Substitutions in a nanobody against ribonuclease P protein component 2

The target is ribonuclease P protein component 2 from Candidatus Lokiarchaeota.

Target sequence: MKLKYIRQRYILFEVICPSKQNFNKEVIIKAIGKKLIKFFGEYNTFKVGLWMIRWDPQNQIGILRVDNVSKYHVISAMFLIKEINSSPVIFHTRKTSGTIKRTLKIWRQIFSCLPPRQEKR

Starting nanobody, numbered sequentially along the chain: QVQLVESGGGLVQAGGSLRLSCAASGRTFSNRNMGWFRQAPGKEREIVGAIRSRSGIAYYADSVRGRVTISRDYAQNTVYLQMNSLKPEDTAVYYCAAQSKPTFYIGNDPSDYAYWGQGTQVTVSS

Computed backbone of the complex, before any changes:
Amino acid sequence: MKLKYIRQRYILFEVICPSKQNFNKEVIIKAIGKKLIKFFGEYNTFKVGLWMIRWDPQNQIGILRVDNVSKYHVISAMFLIKEINSSPVIFHTRKTSGTIKRTLKIWRQIFSCLPPRQEKR
Amino acid sequence: QVQLVESGGGLVQAGGSLRLSCAASGRTFSNRNMGWFRQAPGKEREIVGAIRSRSGIAYYADSVRGRVTISRDYAQNTVYLQMNSLKPEDTAVYYCAAQSKPTFYIGNDPSDYAYWGQGTQVTVSS
């Protein structure tokens, strides 16, 4: 059996909503997924390796993991999302990196807050 | 309702391999994303990997990528975790889990999963 290996990239981003709505991680991922399906179709969208590693619902900051070869398609799809639940939004990609550790360090530098652990109720 | 039963755990030497199985029973299992989690003593339960319901595309935590493979057999309602190159740090109770509903979102945290197995112990000795 041959193990599949594709290089990964972490995308640090924030969602800016002028009306101050806080979206949960499922809503955010669904919005990104829908835009990717529009670009690539369903099968290819699943193959981009989209996985939300961290989500801070209070500050609307997150880290996505994606296959490196799909990085720019994912960033482009995020840029094209103009509203969620009829509220205007802006997806702002801050930085990409190759490791979660480096990405968390950049989070602390840019946002002056600690990334939350993904502890769920 | 879904019931999950893990099997295949045991004692294995470092560098060895082990395959865990998770048998599922109940309706509409095939449309759920499935996850493998592990919990070492005194540590939080953490994801090992997950597999999509229909496409069968799998996702792996960075700590295990390249050493594990998740697959599913829809006819037998079974999910597998193949672990190779095992290390003492892989010693834990391993859990199979299913997300509560069909969803595009792949769960990363235990709270994303509604159905859990009892766990199977994996012990890796040096």

All structures and effects described here are computed, and none has been confirmed by experiment.

1. For binding to the target, F104Y is predicted to be very harmful. In the starting binder, Phe104 of CDR3 lies against the target's Ile29, Gly33, Thr45, Phe46 and Leu50. Tyrosine adds only a hydroxyl, yet the mutant cannot be placed reliably on the target. The extra length and polarity may suit this largely nonpolar patch poorly.

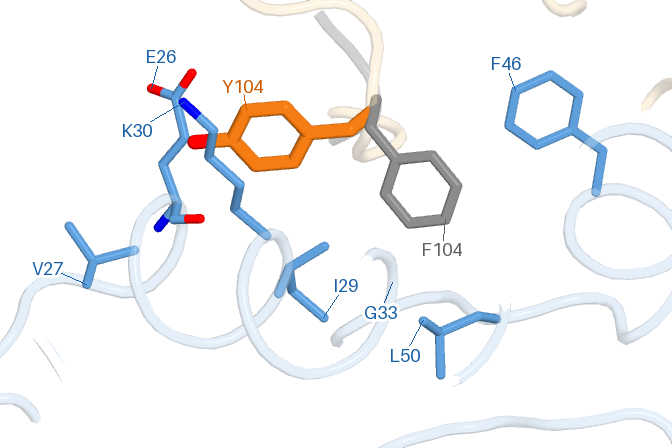
F104Y overlaid on the earlier pose near target Ile29, Gly33, Phe46 and Leu50, with the old side chain gray, the new one orange and target residues blue. Only one of the repeated predictions is pictured each time, with dashes for its possible hydrogen bonds; only those that persist from model to model count as bonds in the text.

2. Once T103K+F104V is introduced into CDR3 of the starting design, the modelled interaction is severely undermined. Thr103 hydrogen-bonds to target Glu26, whereas Lys103 finds no lasting partner despite its complementary charge. The smaller Val104 reaches only target Ile37 and Phe46. The binder repositions, and its Tyr105 loses hold of target Lys25. Either substitution could be responsible.

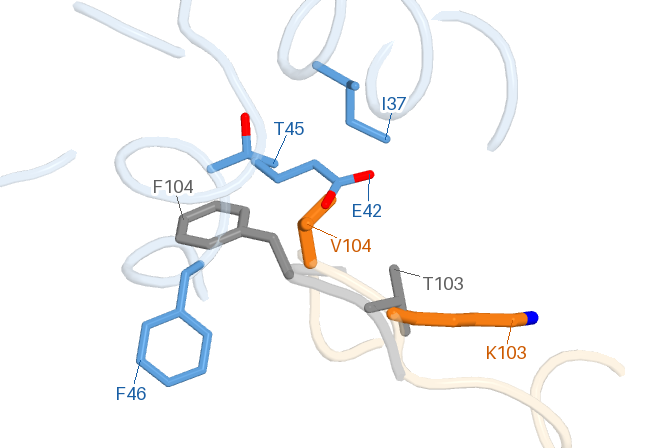
T103K+F104V near target Ile37, Glu42, Thr45 and Phe46, with the old binder overlaid on the new pose.

3. As a result of T103V alone, predicted affinity falls steeply. Valine has nearly the shape of threonine but lacks the hydroxyl that bonds to target Glu26, and no dependable complex emerges. This suggests that the hydroxyl matters in the starting design, either for that bond or for the conformation of the loop.

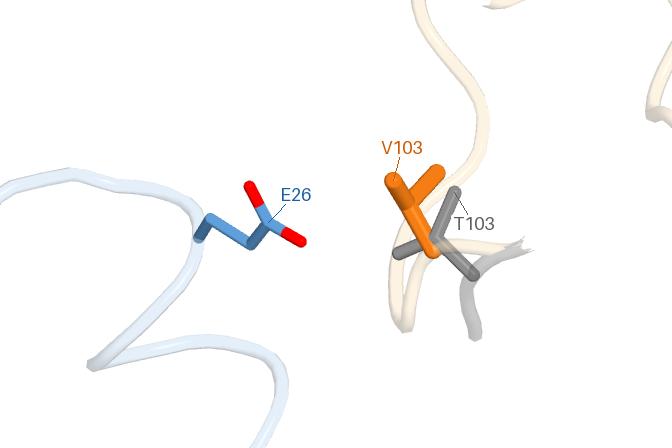
T103V overlaid on the earlier pose beside target Glu26.

4. Mutant D109T is predicted to be strongly affinity-lowering. Asp109, in the binder's CDR3, forms a salt bridge with target Lys25 and touches target Gln118. With neutral threonine there, the binder's placement becomes uncertain, probably in part because the charge pair is gone. The starting design remains the best so far.

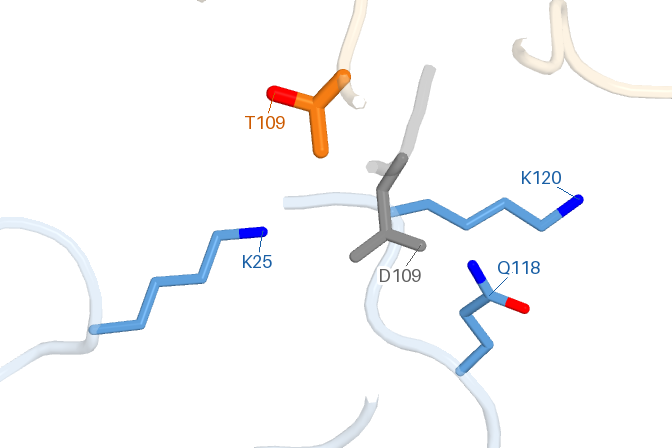
D109T with target Lys25, Gln118 and Lys120.

5. The model indicates that S111G strengthens the interface. Ser111 of CDR3 only grazes target Lys120 and Arg121, and glycine is similarly peripheral, also brushing target Glu119. However, binder Asn108 gains a hydrogen bond to the backbone of target Ile53. Glycine allows backbone angles that other residues disfavor, so it may help the loop settle. S111G is carried forward.

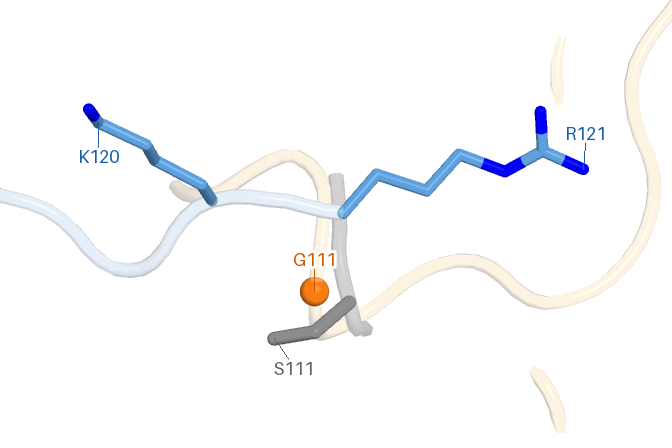
S111G near target Lys120 and Arg121.

6. In comparison to the best design so far, the binder carrying I57V+N108Y+D112E shows a large loss of predicted affinity. Ile57 of CDR2 rests on target Phe46 and Lys47. In CDR3, Asn108 contacts target Trp51 and bonds to the Ile53 backbone, while Asp112 pairs with target Lys25. The mutant shortens the first side chain and enlarges the others. It yields no trustworthy pose, so their effects cannot be separated here.

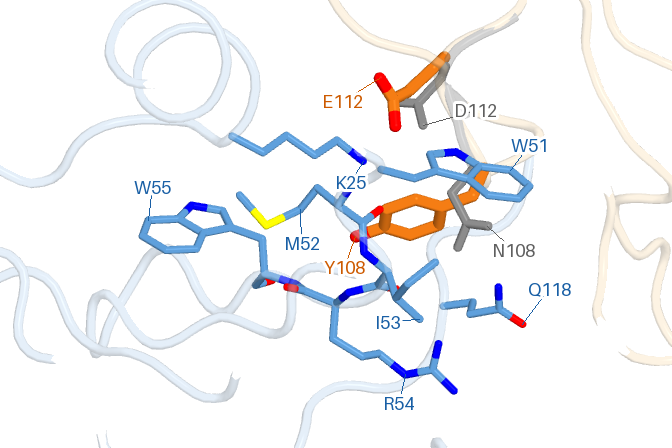
N108Y and D112E overlaid on the earlier pose near target Lys25, Trp51, Ile53 and Gln118.

7. For target binding, I57S+F104W+N108D is expected to be highly damaging. Serine removes nonpolar surface facing target Phe46 and Lys47, tryptophan brings a larger ring to the patch around target Gly33, and aspartate replaces the amide that bonds to the target's Ile53 backbone. Any of these might explain why the model finds no convincing placement.

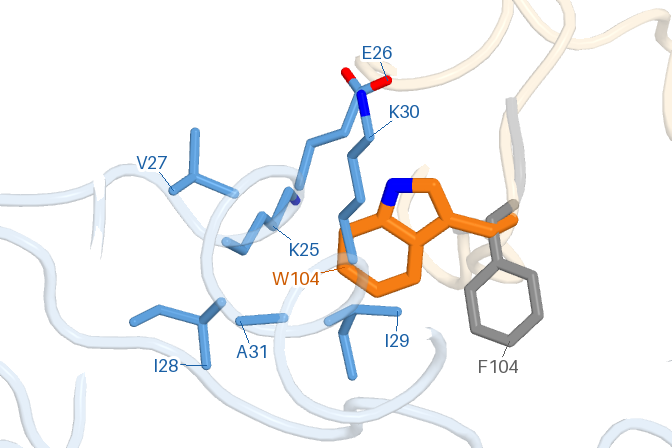
F104W overlaid on the earlier pose near target Glu26, Ile29 and Lys30.

8. Once D112E is made by itself, the predicted interaction is badly weakened and the pose becomes unreliable. Asp112 forms a salt bridge with target Lys25 but also lies near the like charge of target Glu119. Glutamate keeps the charge and adds a methylene, which may misalign the bridge or increase the repulsion. This substitution could by itself account for the result of mutant 6.

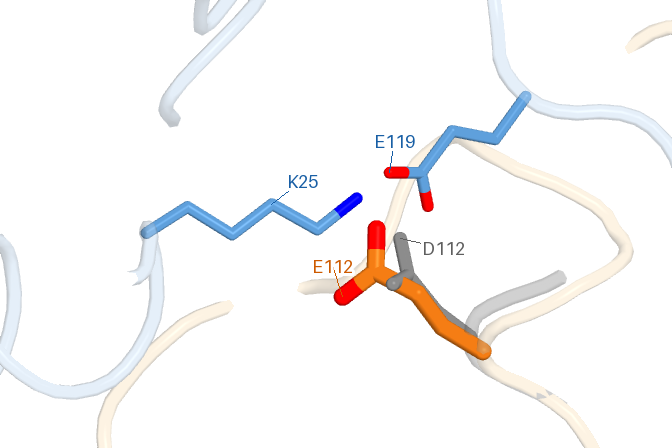
D112E overlaid on the earlier pose with target Lys25 and Glu119.

9. As a result of R52I+K101H+F104L, computed affinity increases. In CDR2, Arg52 leans on target Phe46, which Ile52 only skims. In CDR3, both lysine and histidine at 101 have marginal contact with target Glu26. Leu104 keeps target Gly33, Thr45 and Phe46 while exchanging Ile29 for Ile37.

The neighbors change as well. Binder Arg54 now forms a salt bridge with target Glu42 and lies against Phe46. Binder Tyr59 moves its hydrogen bond from the target backbone at Phe46 to Gly49, and framework Arg65 lets go of target Ile6 and Gln8. All three substitutions are carried forward, their separate effects as yet unknown.

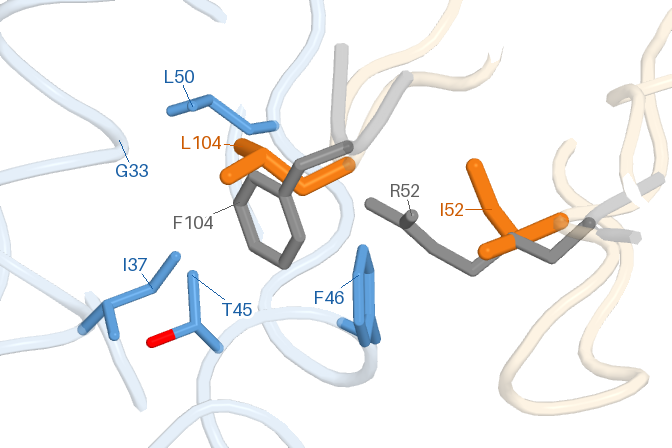
F104L and R52I near target Gly33, Ile37, Thr45 and Phe46, with the old binder overlaid on the new pose.

10. Mutant H101K+L104F is predicted to be affinity-enhancing. Lys101 has no persistent contact, while the restored Phe104 ring spans target Lys30, Gly33, Ile37 and Phe46. Binder Pro102 also reaches target Lys30, and binder Tyr59 reaches target Asp67. This becomes the best design so far. Because it differs from mutant 5 only by R52I, that substitution earns the credit for the predicted gain between them. Removing the long, charged arginine may let CDR2 fit more closely around target Phe46.

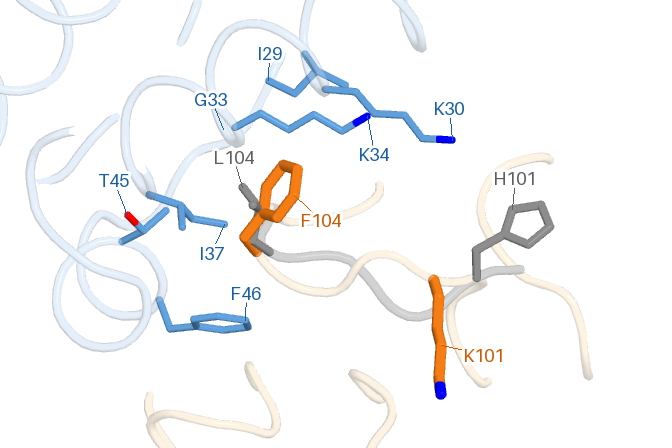
L104F and H101K with target Lys30, Gly33, Ile37 and Phe46.

11. According to the model, S55G+F104Y weakens the interface. Ser55 of CDR2 touches target Phe46 and hydrogen-bonds to its backbone; glycine does neither. Tyr104 retains the ring's contacts and adds target Thr45 and a bond to the target's Lys30 backbone, so tyrosine can fit in this setting. Binder Asn108 also gains bonds, to target Lys25 and the Met52 backbone. CDR2 loosens, however: Ile52, Arg54 and Ile57 lose their respective contacts with target Phe46, Glu42 and Lys47.

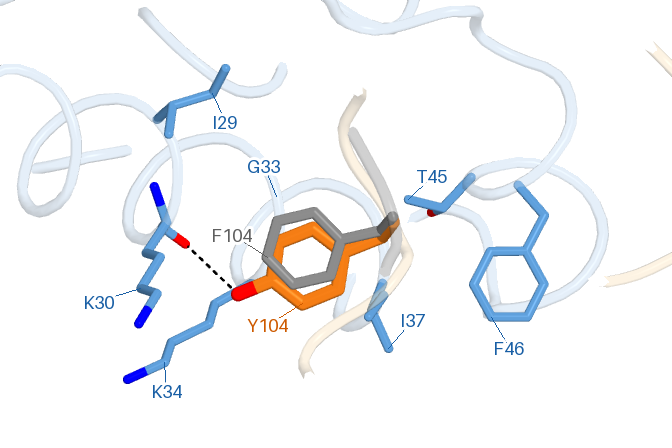
F104Y with target Lys30, Gly33, Ile37, Thr45 and Phe46.

12. Compared with the best design so far, the binder carrying A58P+T103S+N108P suffers a large drop in predicted affinity. Position 58 in CDR2 makes no regular contact with either side chain, and position 103 merely grazes target Phe46. Pro108 still touches target Trp51 but loses the asparagine's hydrogen bond to it. The binder shifts, giving up the bond from its Ser55 to the target backbone. Proline restricts backbone geometry, so either new proline may distort its loop.

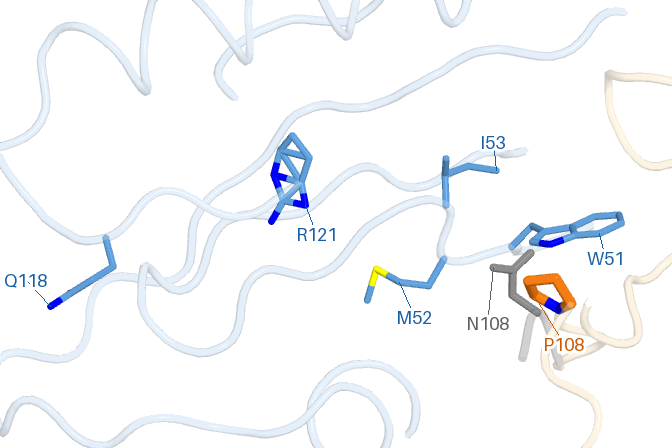
N108P with target Trp51, Met52 and Ile53.

13. For binding to the target, R54Y+F104G+D109L is predicted to be harmful. Tyr54 keeps neither the arginine's salt bridge to target Glu42 nor its contact with Phe46. Gly104, lacking a side chain, hardly reaches the nonpolar patch. Leu109 lies against target Lys25, Glu26 and Ile29 but cannot pair with the lysine's charge. The binder finds a different position, where new contacts from its Tyr105 and Ile106 apparently fail to compensate.

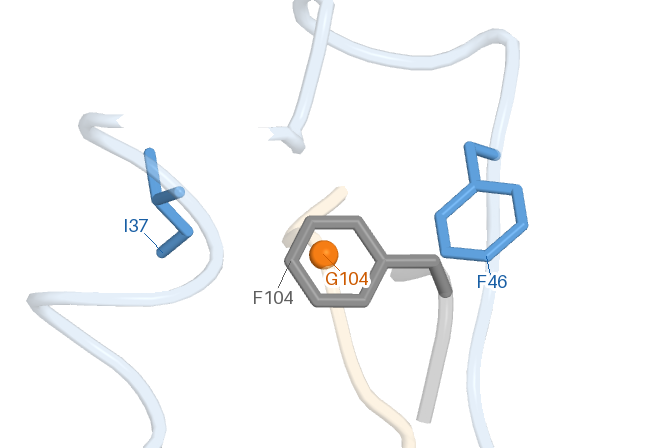
F104G near target Ile37 and Phe46, with the old binder overlaid on the new pose.

14. Once T103G+I106V is introduced into CDR3, the modelled interaction deteriorates sharply. Gly103 is as marginal to target Phe46 as threonine was. Val106 preserves the backbone hydrogen bond with target Leu50 and the contact with Trp51. Binder Pro102 leaves target Lys30 and binder Asn108 loses its bond to target Trp51, but binder Lys101 gains a salt bridge with target Glu26. The contacts do not explain so large a loss.

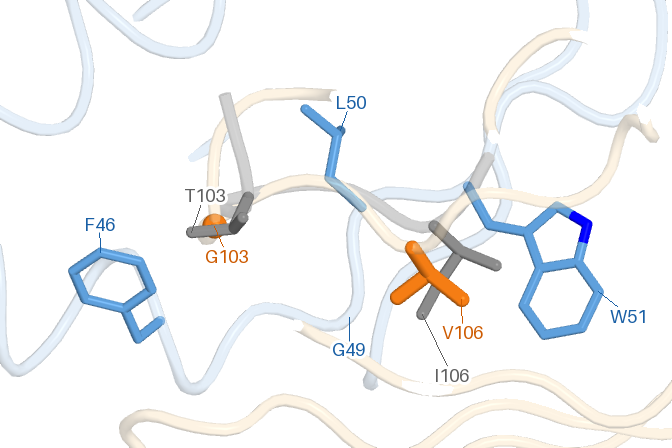
I106V and T103G with target Phe46, Gly49, Leu50 and Trp51.

15. As a result of Y59L, predicted affinity decreases greatly. Tyr59 of CDR2 lies against target Gly49, Trp51 and Asp67, hydrogen-bonding to the Gly49 backbone and to Asp67. Leucine still touches Gly49 and Trp51 but forms neither bond, and binder Phe104 slides from target Lys30 and Ile37 toward Ile29 and Leu50. Nonpolar contact alone appears insufficient at position 59.

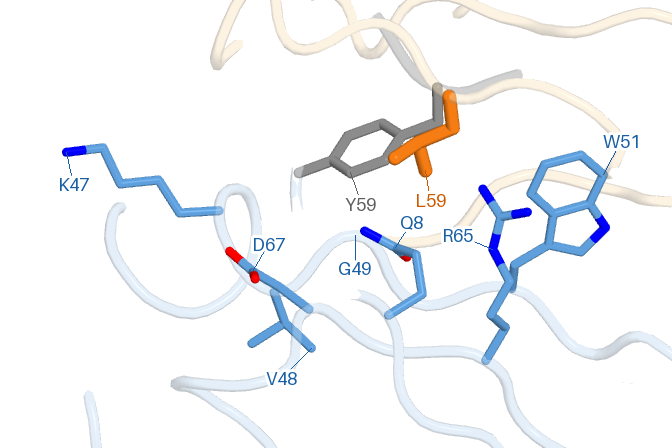
Y59L with target Gly49, Trp51 and Asp67.

16. Mutant S55V+P102D is predicted to be roughly affinity-preserving. Val55 gives up the serine's hydrogen bond but nestles against target Tyr43, Phe46 and Lys47, which may offset that loss. In CDR3, Asp102 abandons the proline's contact with target Lys30 and only brushes Phe46. Binder Asn108 regains its bond to the target's Ile53 backbone. With no clear advantage, the pair is not carried forward.

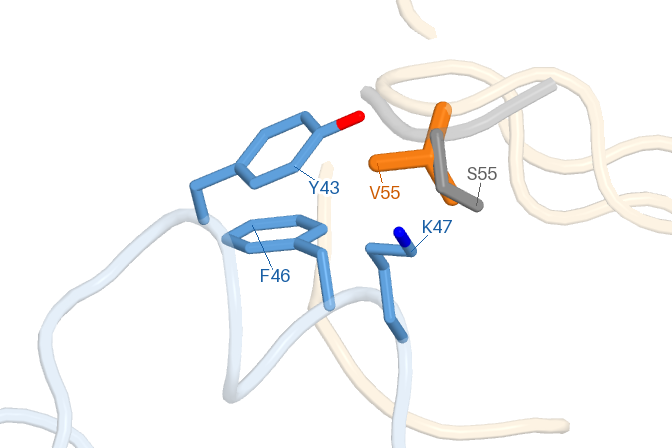
S55V with target Tyr43, Phe46 and Lys47.

17. The model suggests that S55G+T103L weakens the interface. Leu103 makes fuller contact with target Phe46 than threonine does, but Gly55 has no stable partner. Binder Ile52, Arg54 and Ile57 lose the same contacts as in mutant 11. The recurrence points toward the shared S55G as the cause of the loosened CDR2, although it is never tested alone.

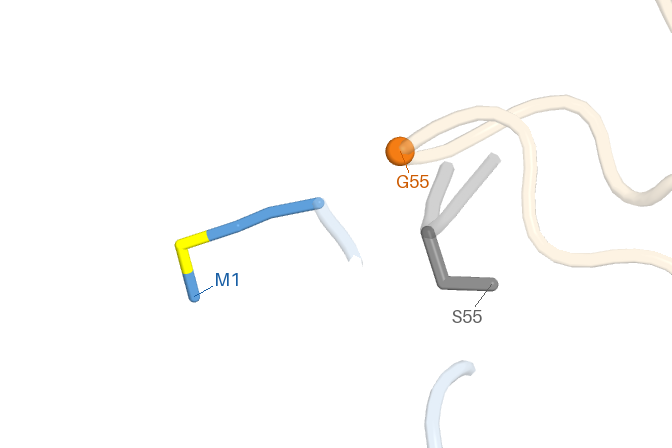
S55G with target Met1, the old binder overlaid on the new pose.

The best design overall is mutant 10, which differs from the start by R52I+S111G. It has a confidently modelled interface and is predicted to bind far better than the starting nanobody.

Final sequence: QVQLVESGGGLVQAGGSLRLSCAASGRTFSNRNMGWFRQAPGKEREIVGAIISRSGIAYYADSVRGRVTISRDYAQNTVYLQMNSLKPEDTAVYYCAAQSKPTFYIGNDPGDYAYWGQGTQVTVSS

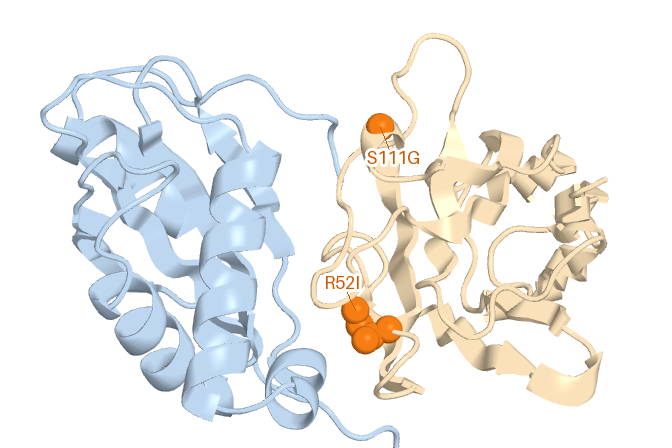
The final complex, with the target pale blue, the binder pale orange and the side chains that differ from the start as orange spheres.

The predictions favor a binder that surrounds target Phe46 and covers the adjacent helical surface at Lys30, Gly33 and Ile37. Phenylalanine at binder position 104 serves this best, although leucine appears tolerated. In CDR2, the favored arrangement has isoleucine in place of arginine at 52, Arg54 paired with target Glu42, Ile57 against target Lys47, and a small side chain at 55, either serine or possibly valine.

Around target Trp51, the model favors binder Tyr59 for its ring and hydrogen bonds, with Ile106 and Asn108 alongside. The framework contributes too, through Ile47 against target Trp51 and Asp62 bonded to target Tyr10 and Arg65. Target Lys25 is best met by aspartates at binder positions 109 and 112, with glycine nearby at 111.

The clearest changes to avoid, each predicted to be very costly by itself, are Y59L and D112E and, in the starting design, T103V, F104Y and D109T. Glycine at 55, prolines at 58 and 108, and very small or very large residues at 104 are also suspect, though that evidence comes only from combined substitutions.